The target is a fimbrial protein from Comamonas, and the starting design is a 67-residue helical minibinder.

Target sequence: MKISTLAIASILAFGVTAANAADQGSGKVTFNGSIIDAPCSIAADSLDQAVSLGAIATAALENGGTSAEVPFHINLQGCVITAGTKDKLSVTFTGMQSPYDQYSLGLLGGAAGASIELLTTNLQQVKLGEATAPITLSPLVSNPQLTFNARLKGSTTPGELVPGAFSVPANFVLAYQ

Starting design: SEVARKFYELAKKVGDEPMLKFLERNSKQLLKLAKEGTEEEYREFKEQFEEGMKELIKRLEKKAAKQ

The two are predicted to dock like this:
């Protein structure tokens, strides 16, 4: 017998006494984060954001139609920038590639027949897996904001649209040069 | 993997060409990350891919049941 009767009794007794501690309400707070080797911090609300594209009518997506663009942001904080030294910023987005366009996100969930297209503010496609054109960060701006757009784009093949909900994650990586 | 095999068989059975393309593209990307990516990039993509396939399998199963 490798485990003694005393050890088993201690485990059971320990479990019983914990039940009374929650009488007036108690809880757990967990603090999560990371420390990164970068000239800027990333605002907490930019690290795991949810962006609603709205409820989009199938008619809007027929024949390769698109929904309205919805802006979303990556907020940088406390930047310490020296001009000419790692002051060029690019972003790479990754995620499940669409069957209709390898550079767009594929739908997950009940909806089908469309892609999620990521765009710059000038409505140029942000290609999954490719770094965006670098922007130059100013030493005078400590909290710059990156802005992108997202929209649905339907398949050009008739009859492929399936109404339904979708929830599609994408990851981003910042690169300073 | 077992999830990818089930996905393939269901998509092929119902003739869902976009789902076969989804599988092909994201399998290629996973392989690229296995060779060229960081361990974290590979693991995150693999988890998303497996989760996504499990969700889409449910839809493919409903489609197969109606045939």
């Amino acid at each position: 017998m490798k485990i003694s009767t005393l050890a088993i009794a201690s485990i059971l007794a320990f479990g019983v006494t914990a039940a009374n501690a929650a009488d007036q309400g108690s809880g757990k707070v967990t603090f999560n984060g990371s420390i990164i080797d970068a000239p800027c911090s990333i605002a907490a609300d930019s690290l795991d954001q949810a962006v609603s594209l709205g409820a989009i009518a199938t008619a809007a997506l027929e024949n390769g139609g698109t929904s309205a663009e919805v802006p979303f942001h990556i907020n940088l904080q406390g930047c310490v920038i020296t001009a000419g030294t790692k002051d060029k910023l690019s972003v790479t987005f990754t995620g499940m590639q669409s069957p209709y366009d390898q550079y767009s996100l594929g739908l997950l969930g009940g909806a089908a027949g469309a892609s999620i297209e990521l765009l710059t503010t000038n409505l140029q496609q942000v290609k999954l897996g490719e770094a965006t054109a670098p922007i130059t960060l100013s030493p005078l701006v400590s909290n710059p904001q990156l802005t992108f757009n997202a929209r649905l784009k339907g398949s050009t093949t008739p009859g492929e649209l399936v109404p339904g909900a979708f929830s599609v994650p994408a990851n981003f990586v910042l690169a300073y040069q | 993997s077992e999830v990818a095999r089930k996905f393939y068989e269901l998509a092929k059975k119902v003739g869902d060409e976009p789902m076969l393309k989804f599988l092909e593209r994201n399998s290629k990307q996973l392989l690229k990350l296995a060779k060229e990516g960081t361990e974290e990039e590979y693991r995150e993509f693999k988890e998303q891919f497996e989760e996504g396939m499990k969700e889409l399998i449910k839809r493919l199963e409903k489609k197969a049941a109606k045939q």

The binder lays helices 2 and 3 against a site made mostly of loops. On helix 2, P18, K21 and F22 gather around target P99, while R25 and N26 hydrogen-bond to the target backbone from Q97 to P99. Binder F22, F45 and F49 share target M96. Further along helix 3, E55, L56 and R59 meet the target stretch from L108 to G110.

All structures and binding effects here are predictions from computer-generated interfaces, not measurements. Substitutions are always in the binder, and each design is compared with its parent, the best design up to that point.

## Design 1: K21Y and E44D

In the starting design, K21 rests on target P99 and E44 only grazes target N171. With K21Y and E44D introduced, predicted affinity falls sharply. The variant has no reliable pose, so its contacts cannot explain the loss. A rigid tyrosine may fit poorly where flexible lysine lay, but the substitutions are not separated.

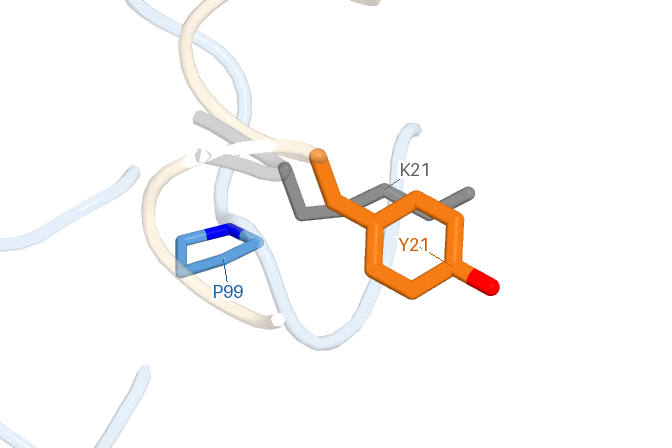
K21Y beside target P99, with the old side chain gray, the new one orange and the target's residues blue. Only one of the repeated predictions is pictured each time, with dashes for its possible hydrogen bonds; the text follows the consensus of the predictions, so the two can differ.

## Design 2: R25F and N26W

R25 hydrogen-bonds to the backbone of target S98 and P99 and leans on Q102, while N26 bonds to the Q97 backbone and touches M96. R25F and N26W are predicted to weaken binding greatly. No placement of the binder is trustworthy. Exposed loop backbone needs polar partners, and losing these together is a plausible cause.

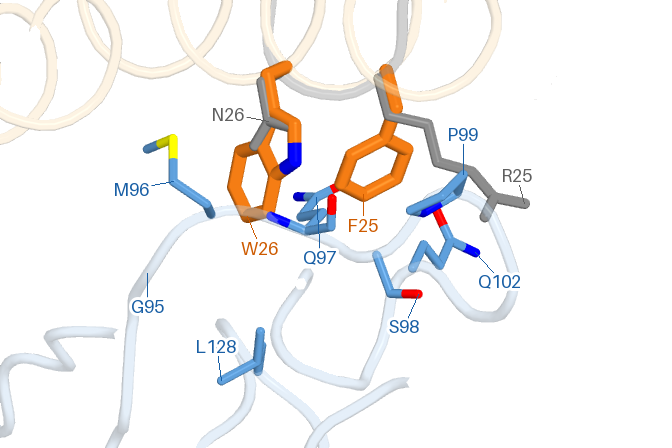
R25F and N26W laid onto the parent's pose, near target M96, Q97, S98, P99 and Q102.

## Design 3: F22W and L56F

F22 spans target M96, P99 and L108, and L56 also touches L108. Against the parent, F22W with L56F is computed to be far worse. W22 keeps M96 and P99 but loses L108, which F56 still meets. Enlarging both side chains may crowd this hydrophobic patch.

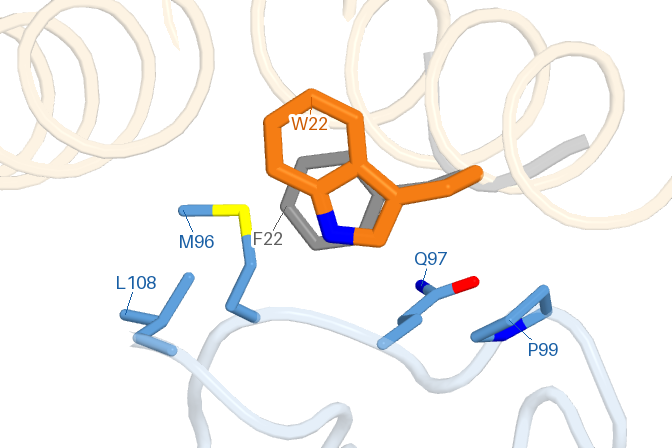
F22W with target M96, Q97, P99 and L108.

## Design 4: F22A, E44N and L56Q

This design shrinks F22, which lies on target M96, P99 and L108, and makes L56, also on L108, polar. E44, at the fringe of target N171, loses its charge. Modelled affinity is much lower than the parent's. The pose is uncertain, but stripping nonpolar surface from the patch probably costs packing.

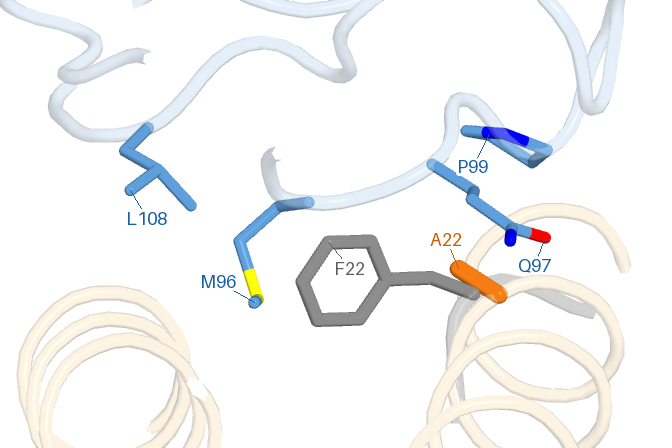
F22A laid onto the parent's pose, near target M96, Q97, P99 and L108.

## Design 5: P18H and E55Y

P18 sits against target P99 and Y100, and E55 hydrogen-bonds to the backbone of target G109. With P18H and E55Y in place, predicted affinity rises, and this design becomes the parent.

H18 keeps proline's contacts and adds a hydrogen bond to target T157, while Y55 lies along target L108, G109 and G110. The binder also shifts. Its M19 reaches target P99 and its E51 reaches L108, while its D16 comes near the like-charged E160. Binder K21 leaves P99, F22 leaves L108, and R25 loses its bond to S98. Histidine's ability to pack and bond at once may help, though the gain cannot be assigned to one substitution.

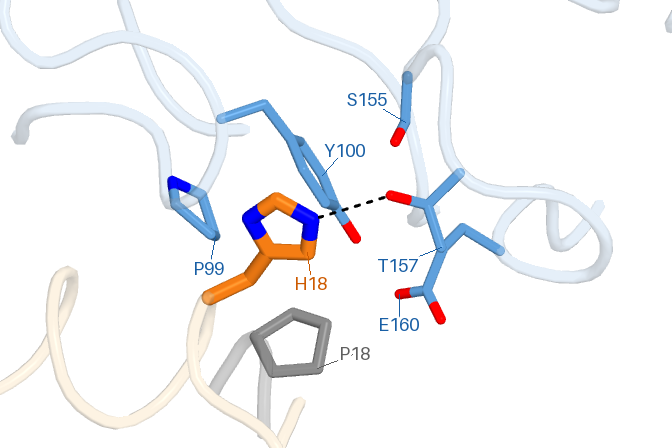
P18H with target P99, Y100, S155, T157 and E160.

## Design 6: R25W and Q29T

In the new parent, R25 just leans on target Q102, and Q29 scarcely reaches target Q97. R25W and Q29T are predicted to strengthen binding, and both are carried forward.

W25 covers target P99, D101 and Q102, and T29 hydrogen-bonds to Q97. Elsewhere, binder E44 bonds to target N171, Q48 bonds to the M96 backbone and H18 settles against T157, while R59 loses a backbone bond to G159. Unlike in design 2, position 25 has no backbone bonds left to give up and N26 stays, which may be why a broad aromatic ring suits it here.

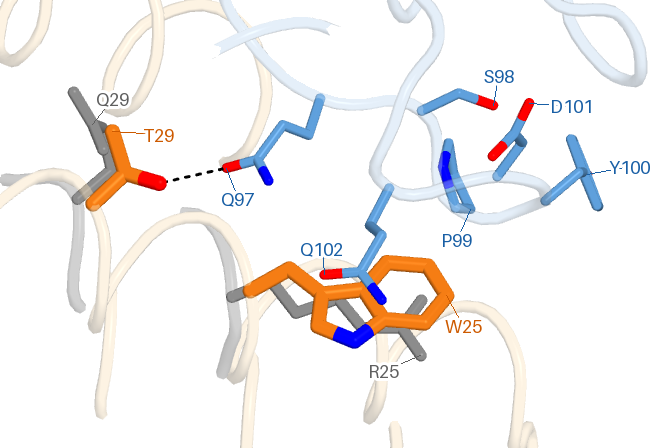
R25W and Q29T with target Q97, P99, D101 and Q102.

## Design 7: F45L, Y55E and R59L

F45 now touches target G95, Y55 lies on G110 and bonds to the backbone of G110 and A111, and R59 rests on A112. Compared with the parent, F45L, Y55E and R59L together are computed to be better, giving the next parent.

L45 meets target M96 and L59 meets target V162, each pairing nonpolar side chains. The restored E55 runs along L108 and G109 and bonds to the backbone of G109 and G110. Binder H18 keeps its bond to target T157 but no longer packs on it. The leucines plausibly improve the fit, and the tyrosine from design 5 appears dispensable.

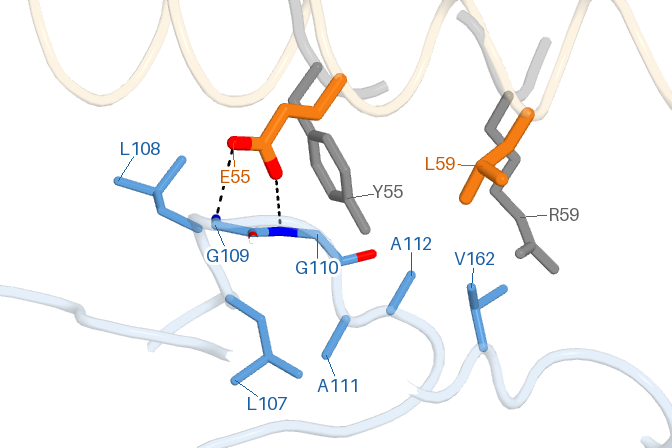
Y55E and R59L with target L108, G109, G110, A112 and V162.

## Design 8: H18Y, L45I and F49N

H18 touches target P99 and Y100 and bonds to T157. L45 lies on target M96, which F49 only brushes. This variant's predicted affinity is far below the parent's, and no dependable pose emerges. Tyrosine may be too long for position 18, or the helix 3 substitutions may disturb the surface facing M96.

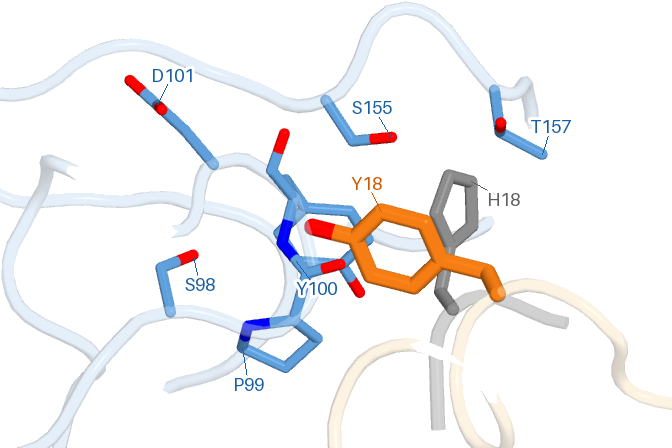
H18Y laid onto the parent's pose, near target P99, Y100 and T157.

## Design 9: E41D, E44D and E55D

E41 has no lasting target contact, E44 bonds to target N171, and E55 follows the target loop from L108 to G110. With all three shortened to aspartate, predicted affinity holds about steady, and the parent stays.

D41 and D44 both bond to N171. D55 keeps the G109 backbone bond but not glutamate's other contacts, and binder W25 slips off target P99. Keeping the carboxylates seems to be enough, although gains and losses could be cancelling. The tolerance of E44D also points tentatively to K21Y in design 1, albeit in a different parent.

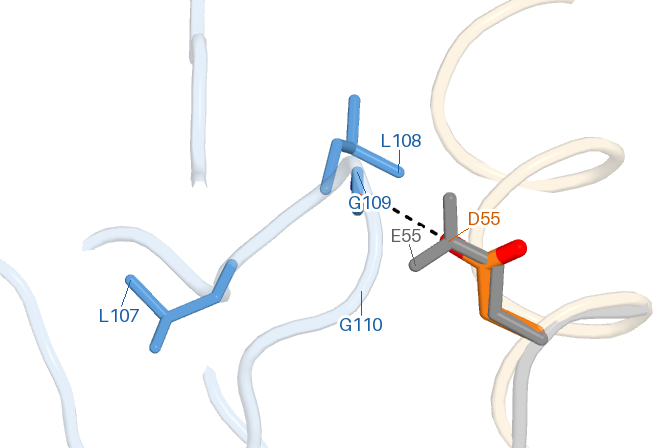
E55D with target L107, L108, G109 and G110.

## Design 10: H18Y and W25H

H18 links target P99, Y100 and T157, while W25 covers target P99, D101 and Q102. H18Y and W25H are expected to weaken binding severely. Y18 still touches P99 and Y100 but lacks the T157 bond, and the smaller H25 reaches only Q102. Either loss could matter, and the result fits the idea from design 8 that tyrosine is a poor stand-in for H18.

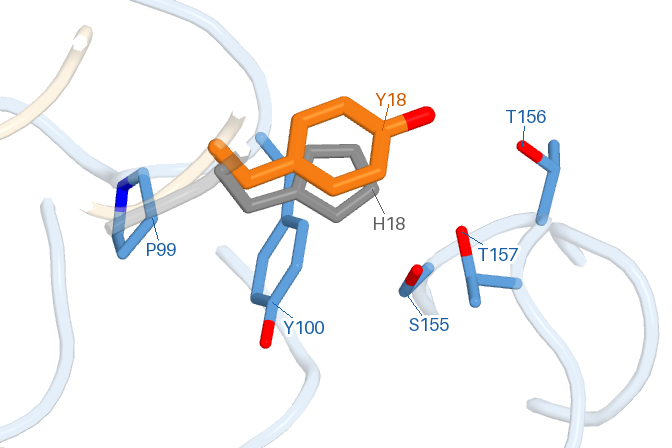
H18Y with target P99, Y100 and T157.

## Design 11: M19K, F22V and E55Y

M19 lies on target P99, F22 on M96, Q97 and P99, and E55 bonds to the G109 and G110 backbone. Set against the parent, this combination is computed to be far worse, with no convincing pose. Earlier parents carried Y55, so suspicion falls more on the added charge and reduced nonpolar bulk around P99.

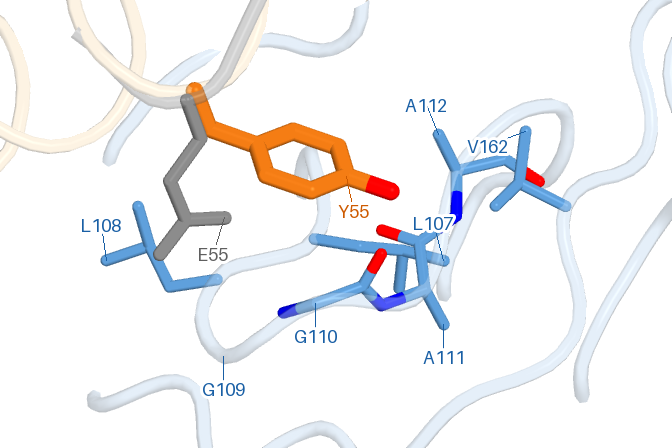
E55Y laid onto the parent's pose, near target L108, G109, G110 and A111.

## Design 12: N26S and E55K

N26 lies against target Q97 and bonds to its backbone, as E55 does at target G109. With N26S and E55K, modelled affinity drops steeply. The binder cannot be placed with confidence. Serine may be too short to reach the backbone, and lysine cannot accept hydrogen bonds from backbone amides as glutamate can.

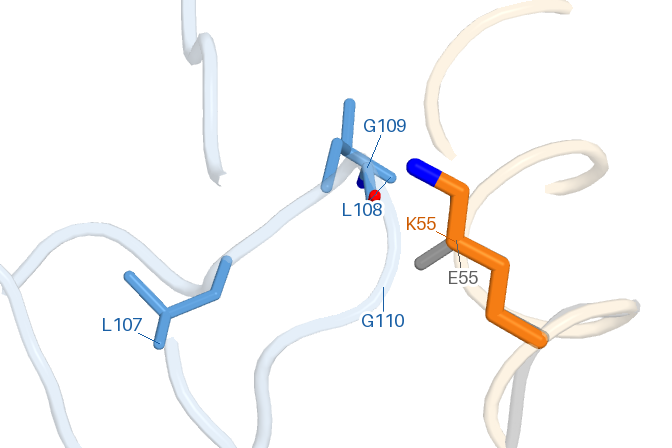
E55K laid onto the parent's pose, near target L108, G109 and G110.

## Design 13: F22W and K63E

F22 covers target M96, Q97 and P99, and K63 forms a salt bridge with target E160. With F22W and K63E introduced, predicted affinity falls a long way.

W22 touches M96, S98 and P99 and bonds to the Q97 backbone, but E63 finds no stable partner. Binder H18 and E41 gain bonds to the target's P99 backbone and T94, while W25 leaves D101 and E44 touches N171 without bonding. The charge reversal probably brings repulsion from E160, though tryptophan at 22 was also part of the loss in design 3.

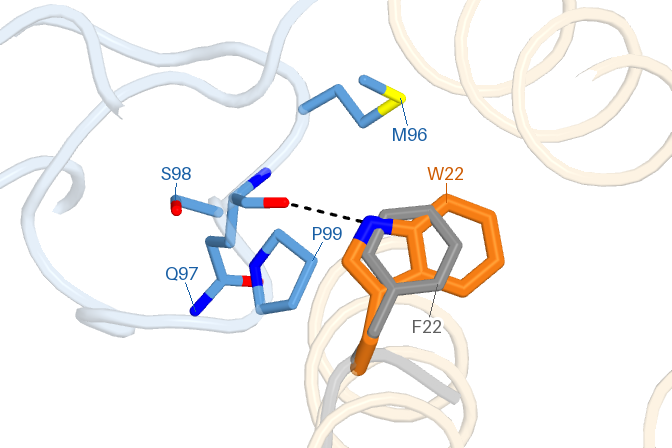
F22W with target M96, Q97, S98 and P99.

## Design 14: F22H, L45F and E55D

F22 and L45 share target M96, and E55 lies along the target's L108 to G110 loop. F22H, L45F and E55D are predicted to weaken binding.

H22 keeps M96 and P99 and bonds to the Q97 backbone, F45 touches G95 and M96, and D55 retains the backbone bonds without the packing. However, binder E44, Q48 and L59 lose their bonds or packing with target N171, the M96 backbone and V162, respectively. Since E55D was tolerated in design 9, a more polar ring at 22 or extra bulk at 45 is the likelier cause.

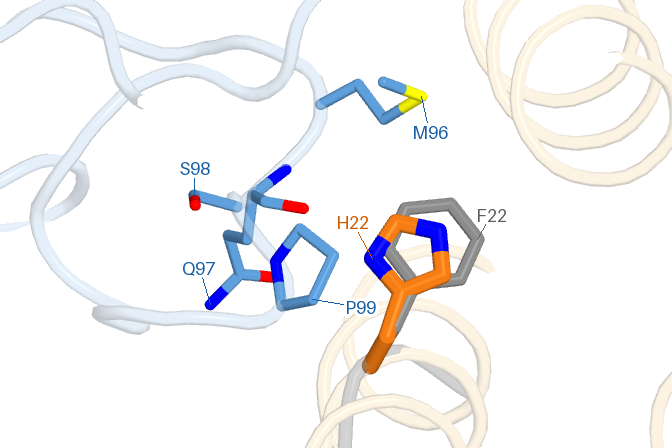
F22H with target M96, Q97, S98 and P99.

## Design 15: F22T and L45V

F22 and L45, both in contact with target M96, are replaced by small branched residues. The variant is computed to be far worse than the parent. T22 touches P99 and bonds to the Q97 backbone, and V45 touches G95, but neither reaches M96. Binder W25 also leaves target P99, and L59 leaves V162. A new hydrogen bond apparently cannot repay the lost nonpolar cover.

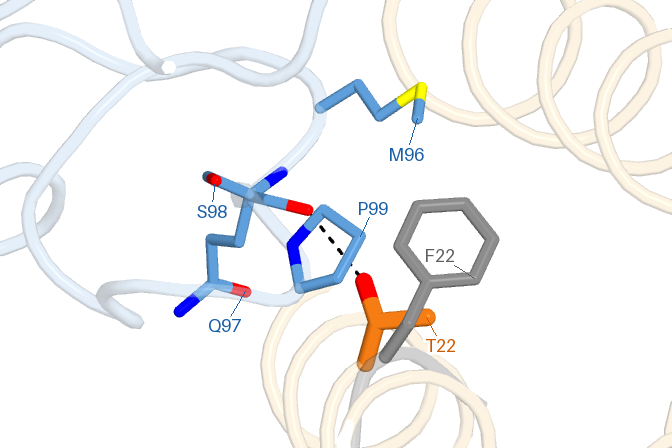
F22T with target M96, Q97, S98 and P99.

## Design 16: E41D, E44Y and E55R

E41 has no regular partner, E44 bonds to target N171, and E55 bonds to the target backbone at G109 and G110. This variant's predicted affinity is lower than the parent's.

D41 only skims N171, Y44 lies on P169 and N171, and R55 touches G109, while binder F22 loses target Q97. Design 9 also had D41 but kept acids at 44 and 55, so the hydrogen bonds missing here are the likely cost.

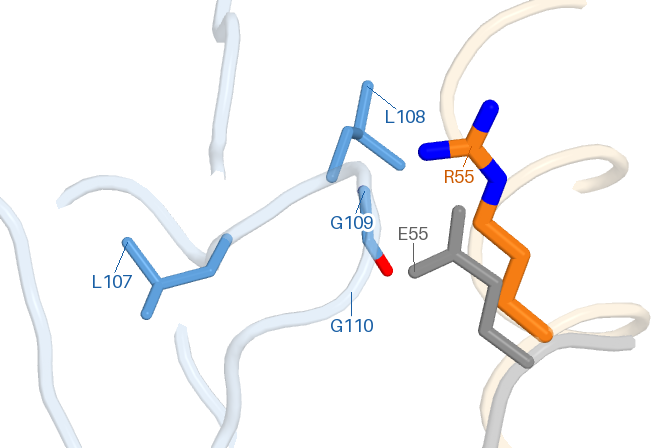
E55R with target L107, L108, G109 and G110.

## The best design and what the target favors

Design 7 is the best overall, and is predicted to bind far better than the starting design, with a confidently modelled interface. It carries P18H, R25W, Q29T, F45L and R59L.

Final design: SEVARKFYELAKKVGDEHMLKFLEWNSKTLLKLAKEGTEEEYRELKEQFEEGMKELIKLLEKKAAKQ

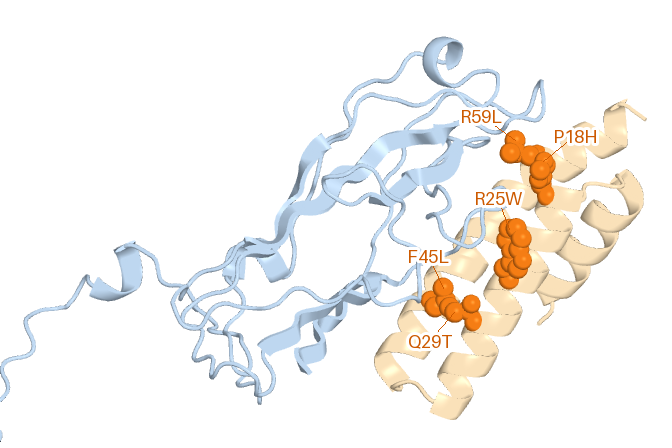
The whole final complex, with the target pale blue, the binder pale orange and side chains that differ from the start as orange spheres.

Because substitutions always came in groups, the preferences at single positions are inferences. The predictions favor a nonpolar center over target M96 and P99, supplied by binder M19, F22 and L45. Phenylalanine at 22 is the most consistent preference, as every design with a larger, smaller or more polar residue there fares worse. Around it they favor histidine at 18 for packing and bonding to target T157, a broad tryptophan at 25 over P99, D101 and Q102, and leucine at 59 against V162.

At the rim they favor polar side chains that reach the target: N26 and T29 for Q97, Q48 for the M96 backbone, an acid at 44 for N171, an acid at 55 for the G109 loop, and K63 opposite E160. They argue against tyrosine at 18, replacing N26, a positive charge at 55, a negative one at 63, and trading cover of target M96 for a hydrogen bond.